# Fitting an antibody to ribosome-binding factor A

The patch this antibody covers on ribosome-binding factor A, from Synergistota, centers on a short loop carrying isoleucine, lysine and arginine. Helices flank the loop with a mix of polar and charged side chains, and a largely nonpolar helical surface lies alongside.

The target sequence is: MATYRIDRINKEFLRLISEMLQTRIKRAEAAEAVLTRVSVSRDLSYAKVFYTLIDQDGREKVQAVLDSAAGPLRSMLGKEMHLRTIPELHFCYDDSENKARAMDELLDRVAELDARQKAERDARQ

The binder is an antibody Fv, and its starting sequences are: VH: EVQLVESGGGLVQPGGSLRLSCATSGYTFSDYIFHWVRQAPGKGLEWVASIFAYNGRANYNQRFKGRFTISLDKSKRTAYLQMNSLRAEDTAVYYCASNNQDDDAYWGQGTLVTVSS VL: DIQMTQSPSSLSASVGDRVTITCRASQSLSFAGKNELHWYQQKPGKAPKVLISYASSLQSGVPSRFSGSGSGTDFTLTISSLQPEDFATYYCQHDFLTLLTFGQGTKVEIK

Residues are numbered sequentially along each chain. Binder residues carry HC for the heavy chain or LC for the light chain, and residues without a prefix belong to the target. Each mutant is compared with the parent, the best design up to that point. Every structure and binding outcome here is computed, not measured.

## 1. What does arginine do in place of HC Tyr54?

This CDR-H2 mutant is a poorer predicted binder. The tyrosine lies against Ala28 and Ala31, while the arginine reaches only Ala28. Some contacts form elsewhere, but LC Thr98 loses its hydrogen bond to the Arg24 backbone, LC Leu99 leaves Arg24, and LC Phe31 leaves Pro72. Those losses may outweigh the gains, and the starting design remains the parent.

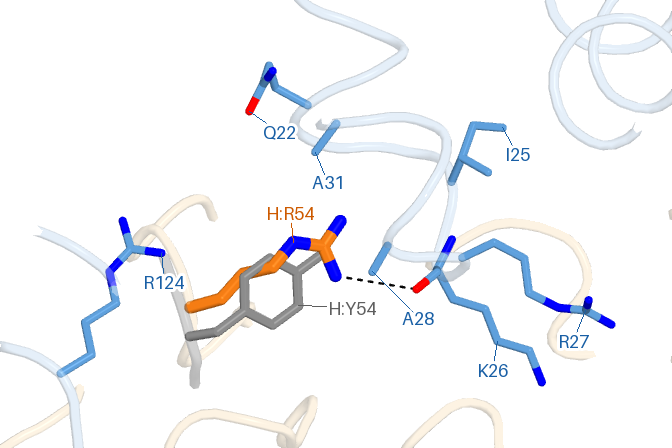
Arginine in place of HC Tyr54 near Ala28 and Ala31, with the old binder overlaid on the new pose, the old side chain gray, the new one orange and target residues blue. The close-ups each come from a single predicted structure, whose polar contacts are dashed; the text follows the consensus of the predictions, so the two can differ.

## 2. How about isoleucine in place of HC Phe52, with lysine in place of HC Arg57?

Predicted affinity rises with this CDR-H2 pair. The phenylalanine spans Thr23, Ile25 and Lys26, whereas the smaller isoleucine touches only Thr23. The lysine keeps the arginine's contacts with Gln22 and Thr23 and adds a salt bridge to Glu19. Nearby, HC Tyr54 loses touch with Ala28.

The new charge pair is a plausible source of the gain, though neither mutation is tested alone. Both carry forward.

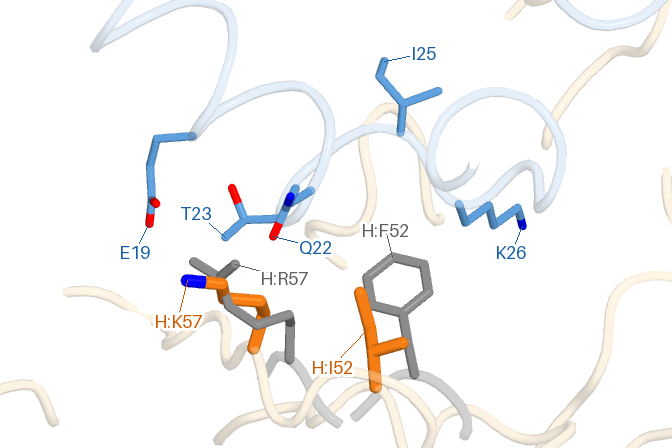
Isoleucine in place of HC Phe52 and lysine in place of HC Arg57, with Glu19, Gln22, Thr23, Ile25 and Lys26.

## 3. What does arginine in place of HC Tyr54 do in this parent?

Here the mutation is computed to be favorable, and it joins the parent. Tyrosine and arginine both rest against Ala31, so the contacts do not explain the gain. This time, however, there is no Ala28 contact to begin with, and the light chain keeps its hold on Arg24. The same mutation can evidently fare differently once its neighbors change.

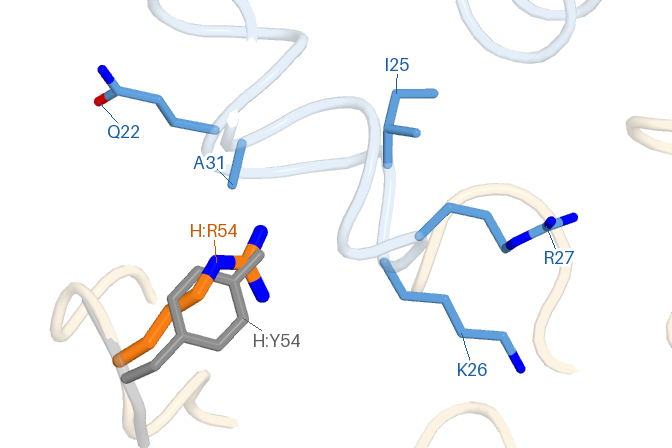
Arginine in place of HC Tyr54, beside Ala31 and the Ile25 to Arg27 loop.

## 4. What happens with glycine in place of HC Asn59?

Predicted affinity falls sharply. In the parent, this CDR-H2 asparagine hydrogen-bonds to the backbone of Thr23. Glycine has no side chain to make that bond and allows the binder's backbone more freedom, either of which could matter. The mutant cannot be placed reliably on the target and is set aside.

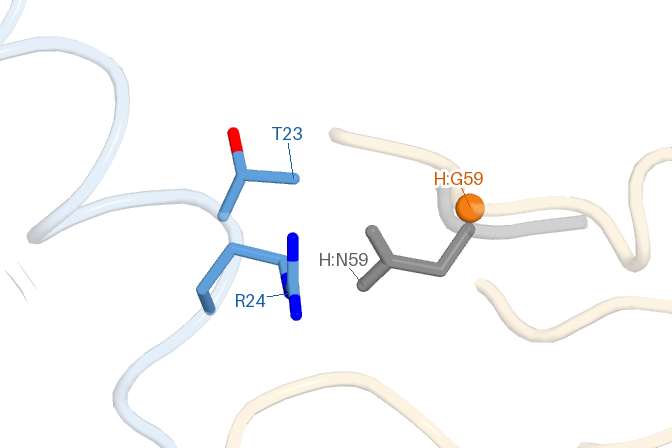
Glycine in place of HC Asn59, overlaid on the parent's pose near Thr23 and Arg24.

## 5. And asparagine in place of LC Leu97?

This CDR-L3 mutation is predicted to destabilize the complex severely. The leucine nestles against Arg24 and Pro72, and its backbone hydrogen-bonds to Arg24. Asparagine is similar in size but polar, probably a poor match for the proline ring. With no trustworthy pose for the mutant, that remains an inference. Leucine stays.

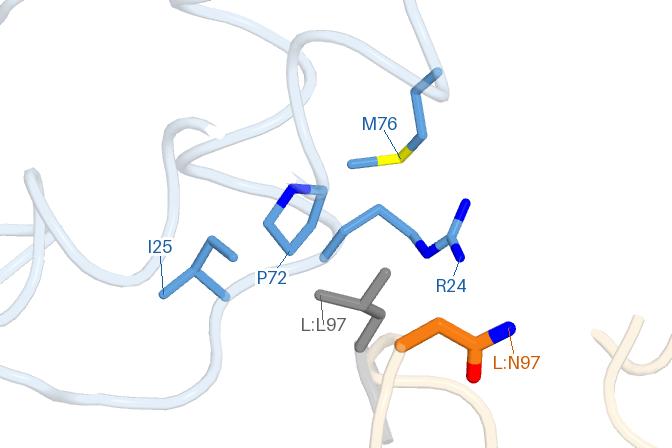
Asparagine in place of LC Leu97, overlaid on the parent's pose among Arg24, Ile25, Pro72 and Met76.

## 6. How does asparagine fare in place of HC Ile52?

It gives a far poorer predicted binder and is not kept. Isoleucine sits against Thr23, but asparagine makes no consistent contact with the target. The salt bridge from HC Lys57 to Glu19 also disappears, although LC Phe31 gains contact with Pro72. A nonpolar side chain here may help hold CDR-H2 in position.

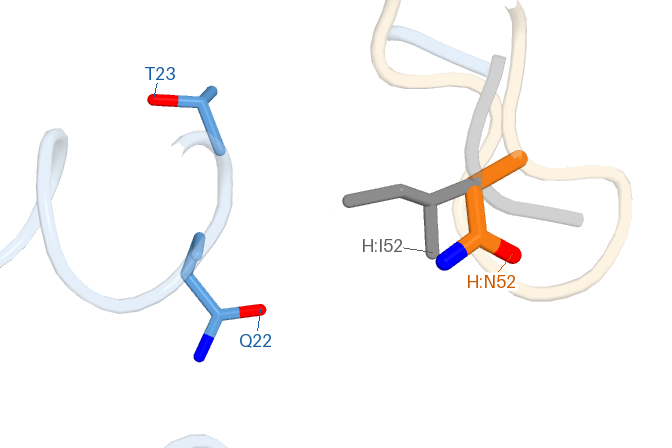
Asparagine in place of HC Ile52, near Gln22 and Thr23.

## 7. What about glycine in place of HC Asn55, plus serine in place of LC Thr98?

Together they are expected to hurt binding, so the parent stands. In CDR-H2, glycine gives up the asparagine's hydrogen bond to the Gln22 backbone. In CDR-L3, serine preserves the threonine's contact with Arg24 and its hydrogen bond to that residue's backbone. The lost Gln22 bond is the likelier cause, but the pair cannot be separated.

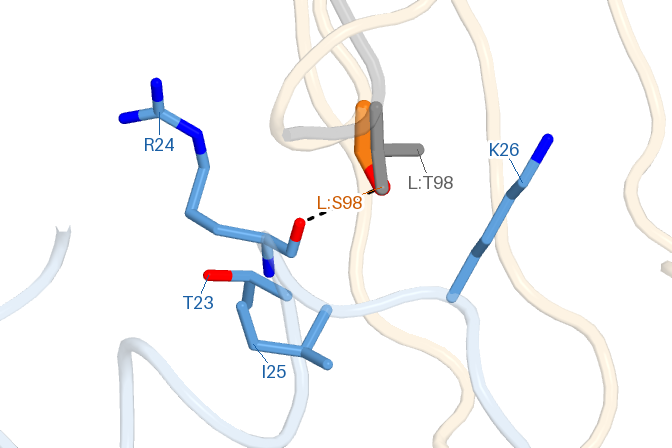
Serine in place of LC Thr98, beside Thr23, Arg24, Ile25 and Lys26.

## 8. What comes of valine in place of LC Ala32 and leucine in place of LC Phe96?

Predicted affinity hardly moves. The CDR-L1 alanine only grazes Arg27 and Ser68, while the larger valine meets Val65 and makes a backbone hydrogen bond to Ser68. In CDR-L3, the leucine stays at the fringe, as the phenylalanine does.

Elsewhere, LC Asp1 gains a salt bridge to Arg24, but HC Lys57 loses its bridge to Glu19 and LC Tyr54 loses its hydrogen bond to Lys26. The gains and losses appear to cancel, and neither mutation is kept.

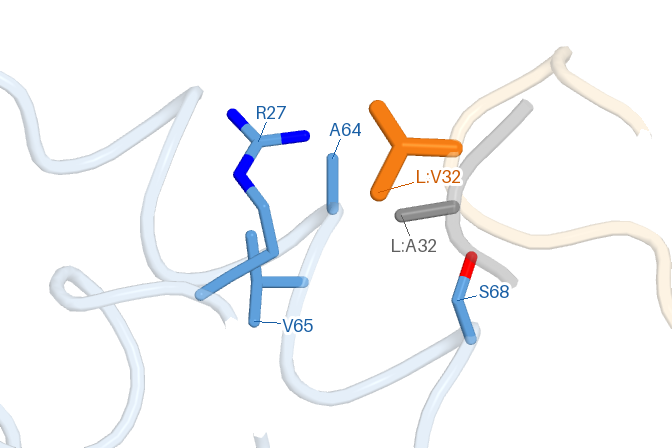
Valine in place of LC Ala32, with Arg27, Ala64, Val65 and Ser68.

## 9. What follows from glutamate in place of HC Lys57 and methionine in place of LC Leu97?

The pair is computed to be highly unfavorable, and no reliable pose emerges. Glutamate puts a negative charge where lysine pairs with Glu19, which should cause repulsion. Methionine stays nonpolar but replaces the branched leucine beside Arg24 and Pro72 with a more flexible chain. Either could contribute, and both are dropped.

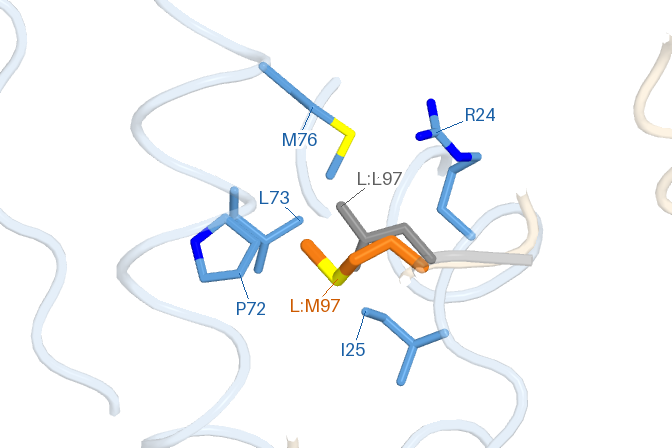
Methionine in place of LC Leu97, overlaid on the parent's pose near Arg24, Pro72 and Met76.

## 10. What about tryptophan in place of LC Glu36, with tyrosine in place of LC Leu99?

Predicted affinity falls steeply, leaving the parent unchanged. The CDR-L1 glutamate only brushes Lys26, but it supplies negative charge beside a positive loop. The CDR-L3 leucine lies against Arg24. Bulky rings might crowd either site, and the lost charge might matter too. The mutant's placement is too uncertain to say which.

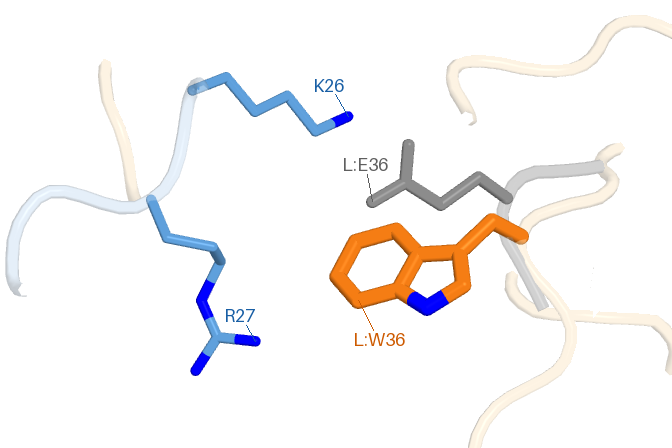
Tryptophan in place of LC Glu36, overlaid on the parent's pose beside Lys26 and Arg27.

## 11. How does phenylalanine behave in place of HC Asn99?

This CDR-H3 mutation is computed to be about neutral and is not adopted. The asparagine has only a glancing contact with Lys26, and the phenylalanine finds no lasting partner on the target. Extra nonpolar surface seems to offer little when nothing meets it.

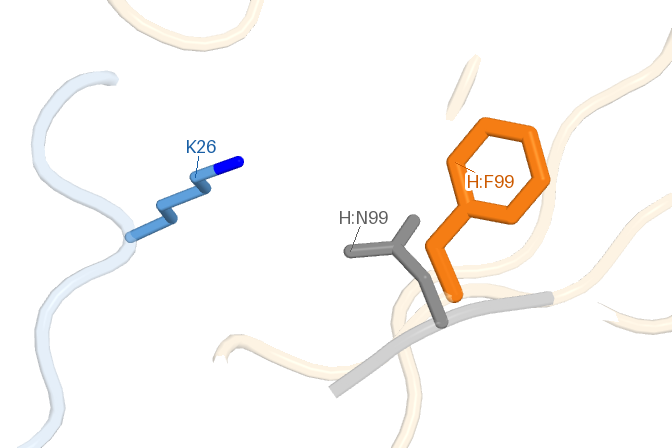
Phenylalanine in place of HC Asn99, near Lys26.

## 12. What does tyrosine do in place of HC Lys57?

It is expected to hurt binding badly, so lysine stays. Tyrosine still touches Thr23 but loses both the Gln22 contact and the Glu19 salt bridge. HC Ile52 also leaves Thr23, HC Asn59 loses its bond to the Thr23 backbone, and LC Tyr54 loses its bond to Lys26. This single mutation suggests that the site prefers a flexible, positive side chain to a rigid, neutral ring.

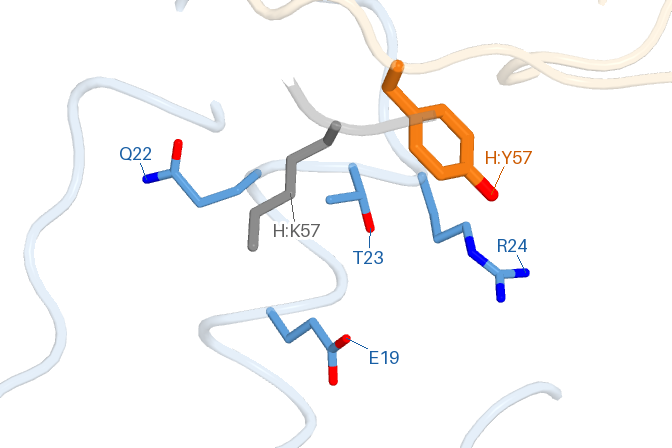
Tyrosine in place of HC Lys57, with Glu19, Gln22, Thr23 and Arg24.

## 13. What happens with asparagine in place of LC Thr98?

The mutation is predicted to stabilize the complex, and this mutant becomes the parent. Threonine touches Arg24 and hydrogen-bonds to its backbone. Asparagine bonds to the Thr23 backbone instead, keeps the Arg24 contact and adds one with Lys26. Its amide extends farther than the threonine hydroxyl, which may give it a better fit along this stretch.

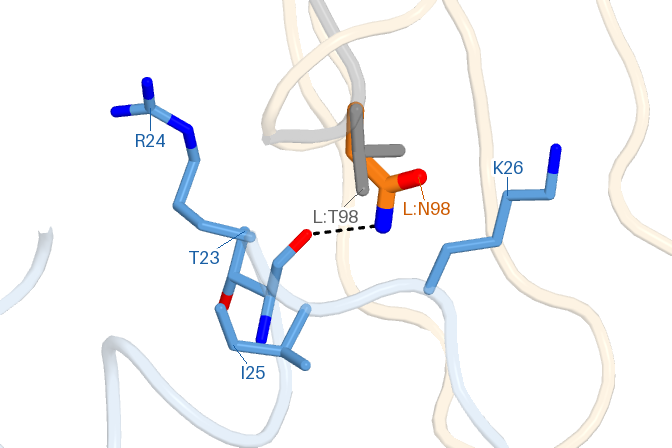
Asparagine in place of LC Thr98, beside Thr23, Arg24, Ile25 and Lys26.

## 14. How about tryptophan in place of LC Leu97?

Predicted affinity falls, and leucine is retained. In this parent, leucine touches Pro72 and bonds to Arg24 through its own backbone. Tryptophan spreads across Arg24, Ile25, Ala69, Pro72, Leu73 and Met76, but that backbone bond is gone. LC Asn98 also leaves Lys26, and LC Phe31 shifts from Arg27 to Val65. The large ring may gain its broad contact by pushing the neighboring loops out of position.

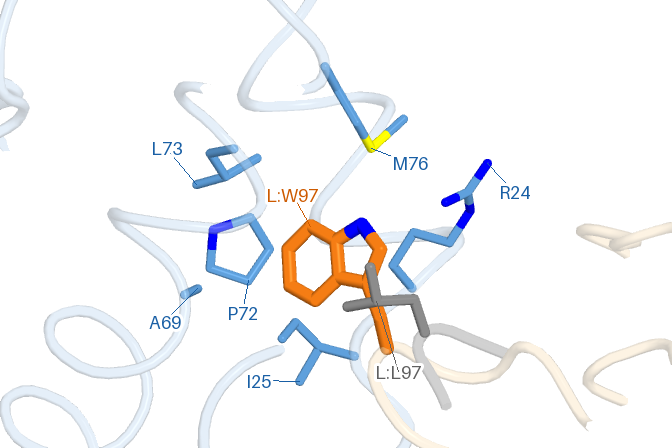
Tryptophan in place of LC Leu97, among Arg24, Ile25, Ala69, Pro72, Leu73 and Met76.

## 15. And threonine in place of LC Leu97?

This mutant is a much poorer predicted binder, has no dependable pose and is discarded. Threonine is shorter and more polar than leucine, so it may fail to cover Pro72. Its branching close to the backbone could also disturb the bond to Arg24. Alongside the asparagine and tryptophan mutants, it suggests that both size and nonpolar character matter here.

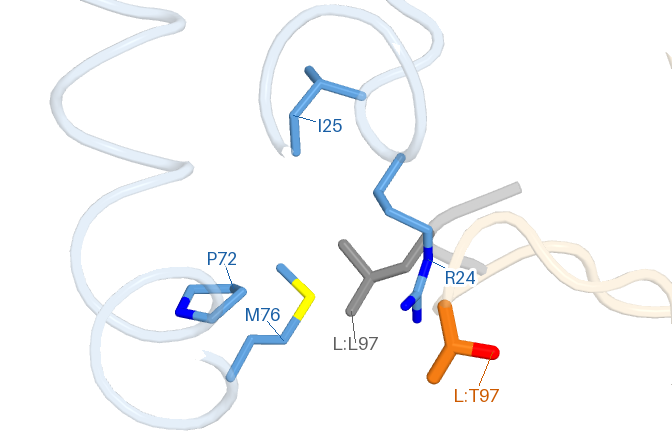
Threonine in place of LC Leu97, overlaid on the parent's pose near Arg24, Ile25, Pro72 and Met76.

## 16. What does asparagine do in place of HC Ala58?

Predicted binding is essentially unchanged, and alanine stays. Both residues merely skim Thr23. Although this CDR-H2 position lies between HC Lys57 and HC Asn59, its side chain seems to play little part at the interface.

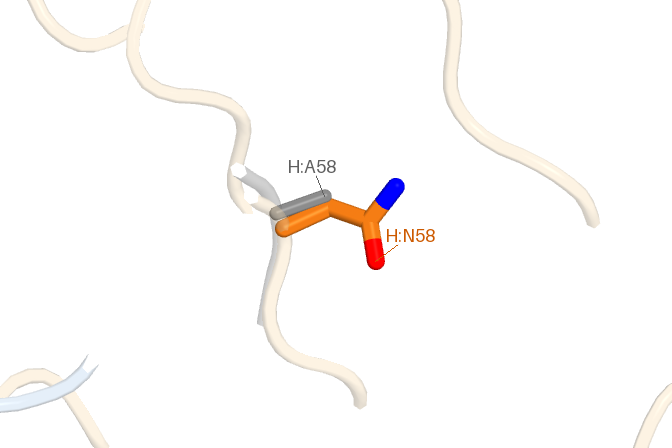
Asparagine in place of HC Ala58, with no target residue near enough to be drawn.

## 17. What about glutamate in place of LC Asp95?

This CDR-L3 mutation is predicted to destabilize the complex greatly and is not kept. The aspartate forms a salt bridge with Lys26. Glutamate has the same charge but is longer by a methylene group, which may misplace the carboxylate or crowd the loop. The mutant has no credible pose against which to check this.

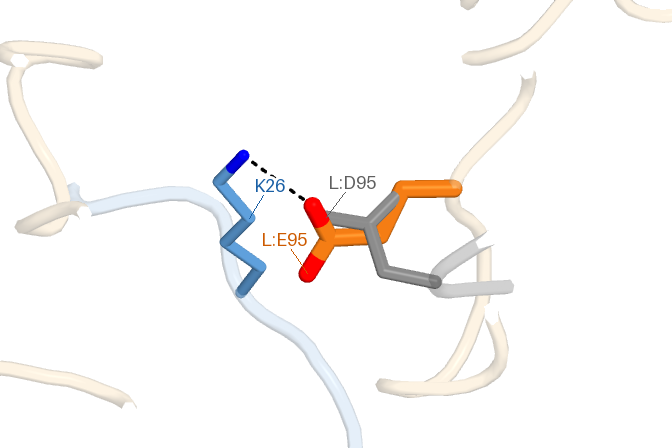
Glutamate in place of LC Asp95, overlaid on the parent's pose beside Lys26.

## What does this target want from a binder?

The best design is the mutant from section 13, a far better predicted binder than the start, with a confidently modelled interface. It carries isoleucine in place of HC Phe52, arginine in place of HC Tyr54, lysine in place of HC Arg57 and asparagine in place of LC Thr98.

Its sequences are: VH: EVQLVESGGGLVQPGGSLRLSCATSGYTFSDYIFHWVRQAPGKGLEWVASIIARNGKANYNQRFKGRFTISLDKSKRTAYLQMNSLRAEDTAVYYCASNNQDDDAYWGQGTLVTVSS VL: DIQMTQSPSSLSASVGDRVTITCRASQSLSFAGKNELHWYQQKPGKAPKVLISYASSLQSGVPSRFSGSGSGTDFTLTISSLQPEDFATYYCQHDFLNLLTFGQGTKVEIK

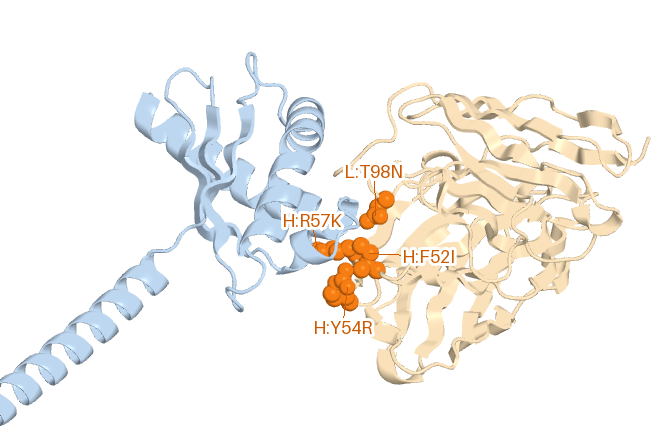
The final complex, with the target pale blue, the binder pale orange and the side chains that differ from the start as orange spheres.

Along Glu19 to Thr23, the predictions favor a flexible positive side chain, HC Lys57, opposite Glu19 and a nonpolar one, HC Ile52, against Thr23. They also favor amides that reach the target's backbone: HC Asn59 and LC Asn98 at Thr23 and, less certainly, HC Asn55 at Gln22. HC Arg54 is favored only after the changes at HC positions 52 and 57, for reasons the contacts leave open.

At the positive loop, the favored design offers well-placed acids. LC Asp95 pairs with Lys26, and in the final model LC Glu36 bridges to both Lys26 and Arg27, while LC Tyr54 hydrogen-bonds to Lys26. Nonpolar contact comes from LC Phe31 near Ile25 and Ala69, LC Leu99 against Arg24, and especially the medium-sized LC Leu97 against Pro72.

The predictions argue against polar replacements for HC Ile52 or LC Leu97, an oversized ring at LC position 97, tyrosine at HC position 57, glycine at HC position 59 and a longer acid at LC position 95. They favor preserving the backbone hydrogen bonds and charge pairs over simply covering more of the target.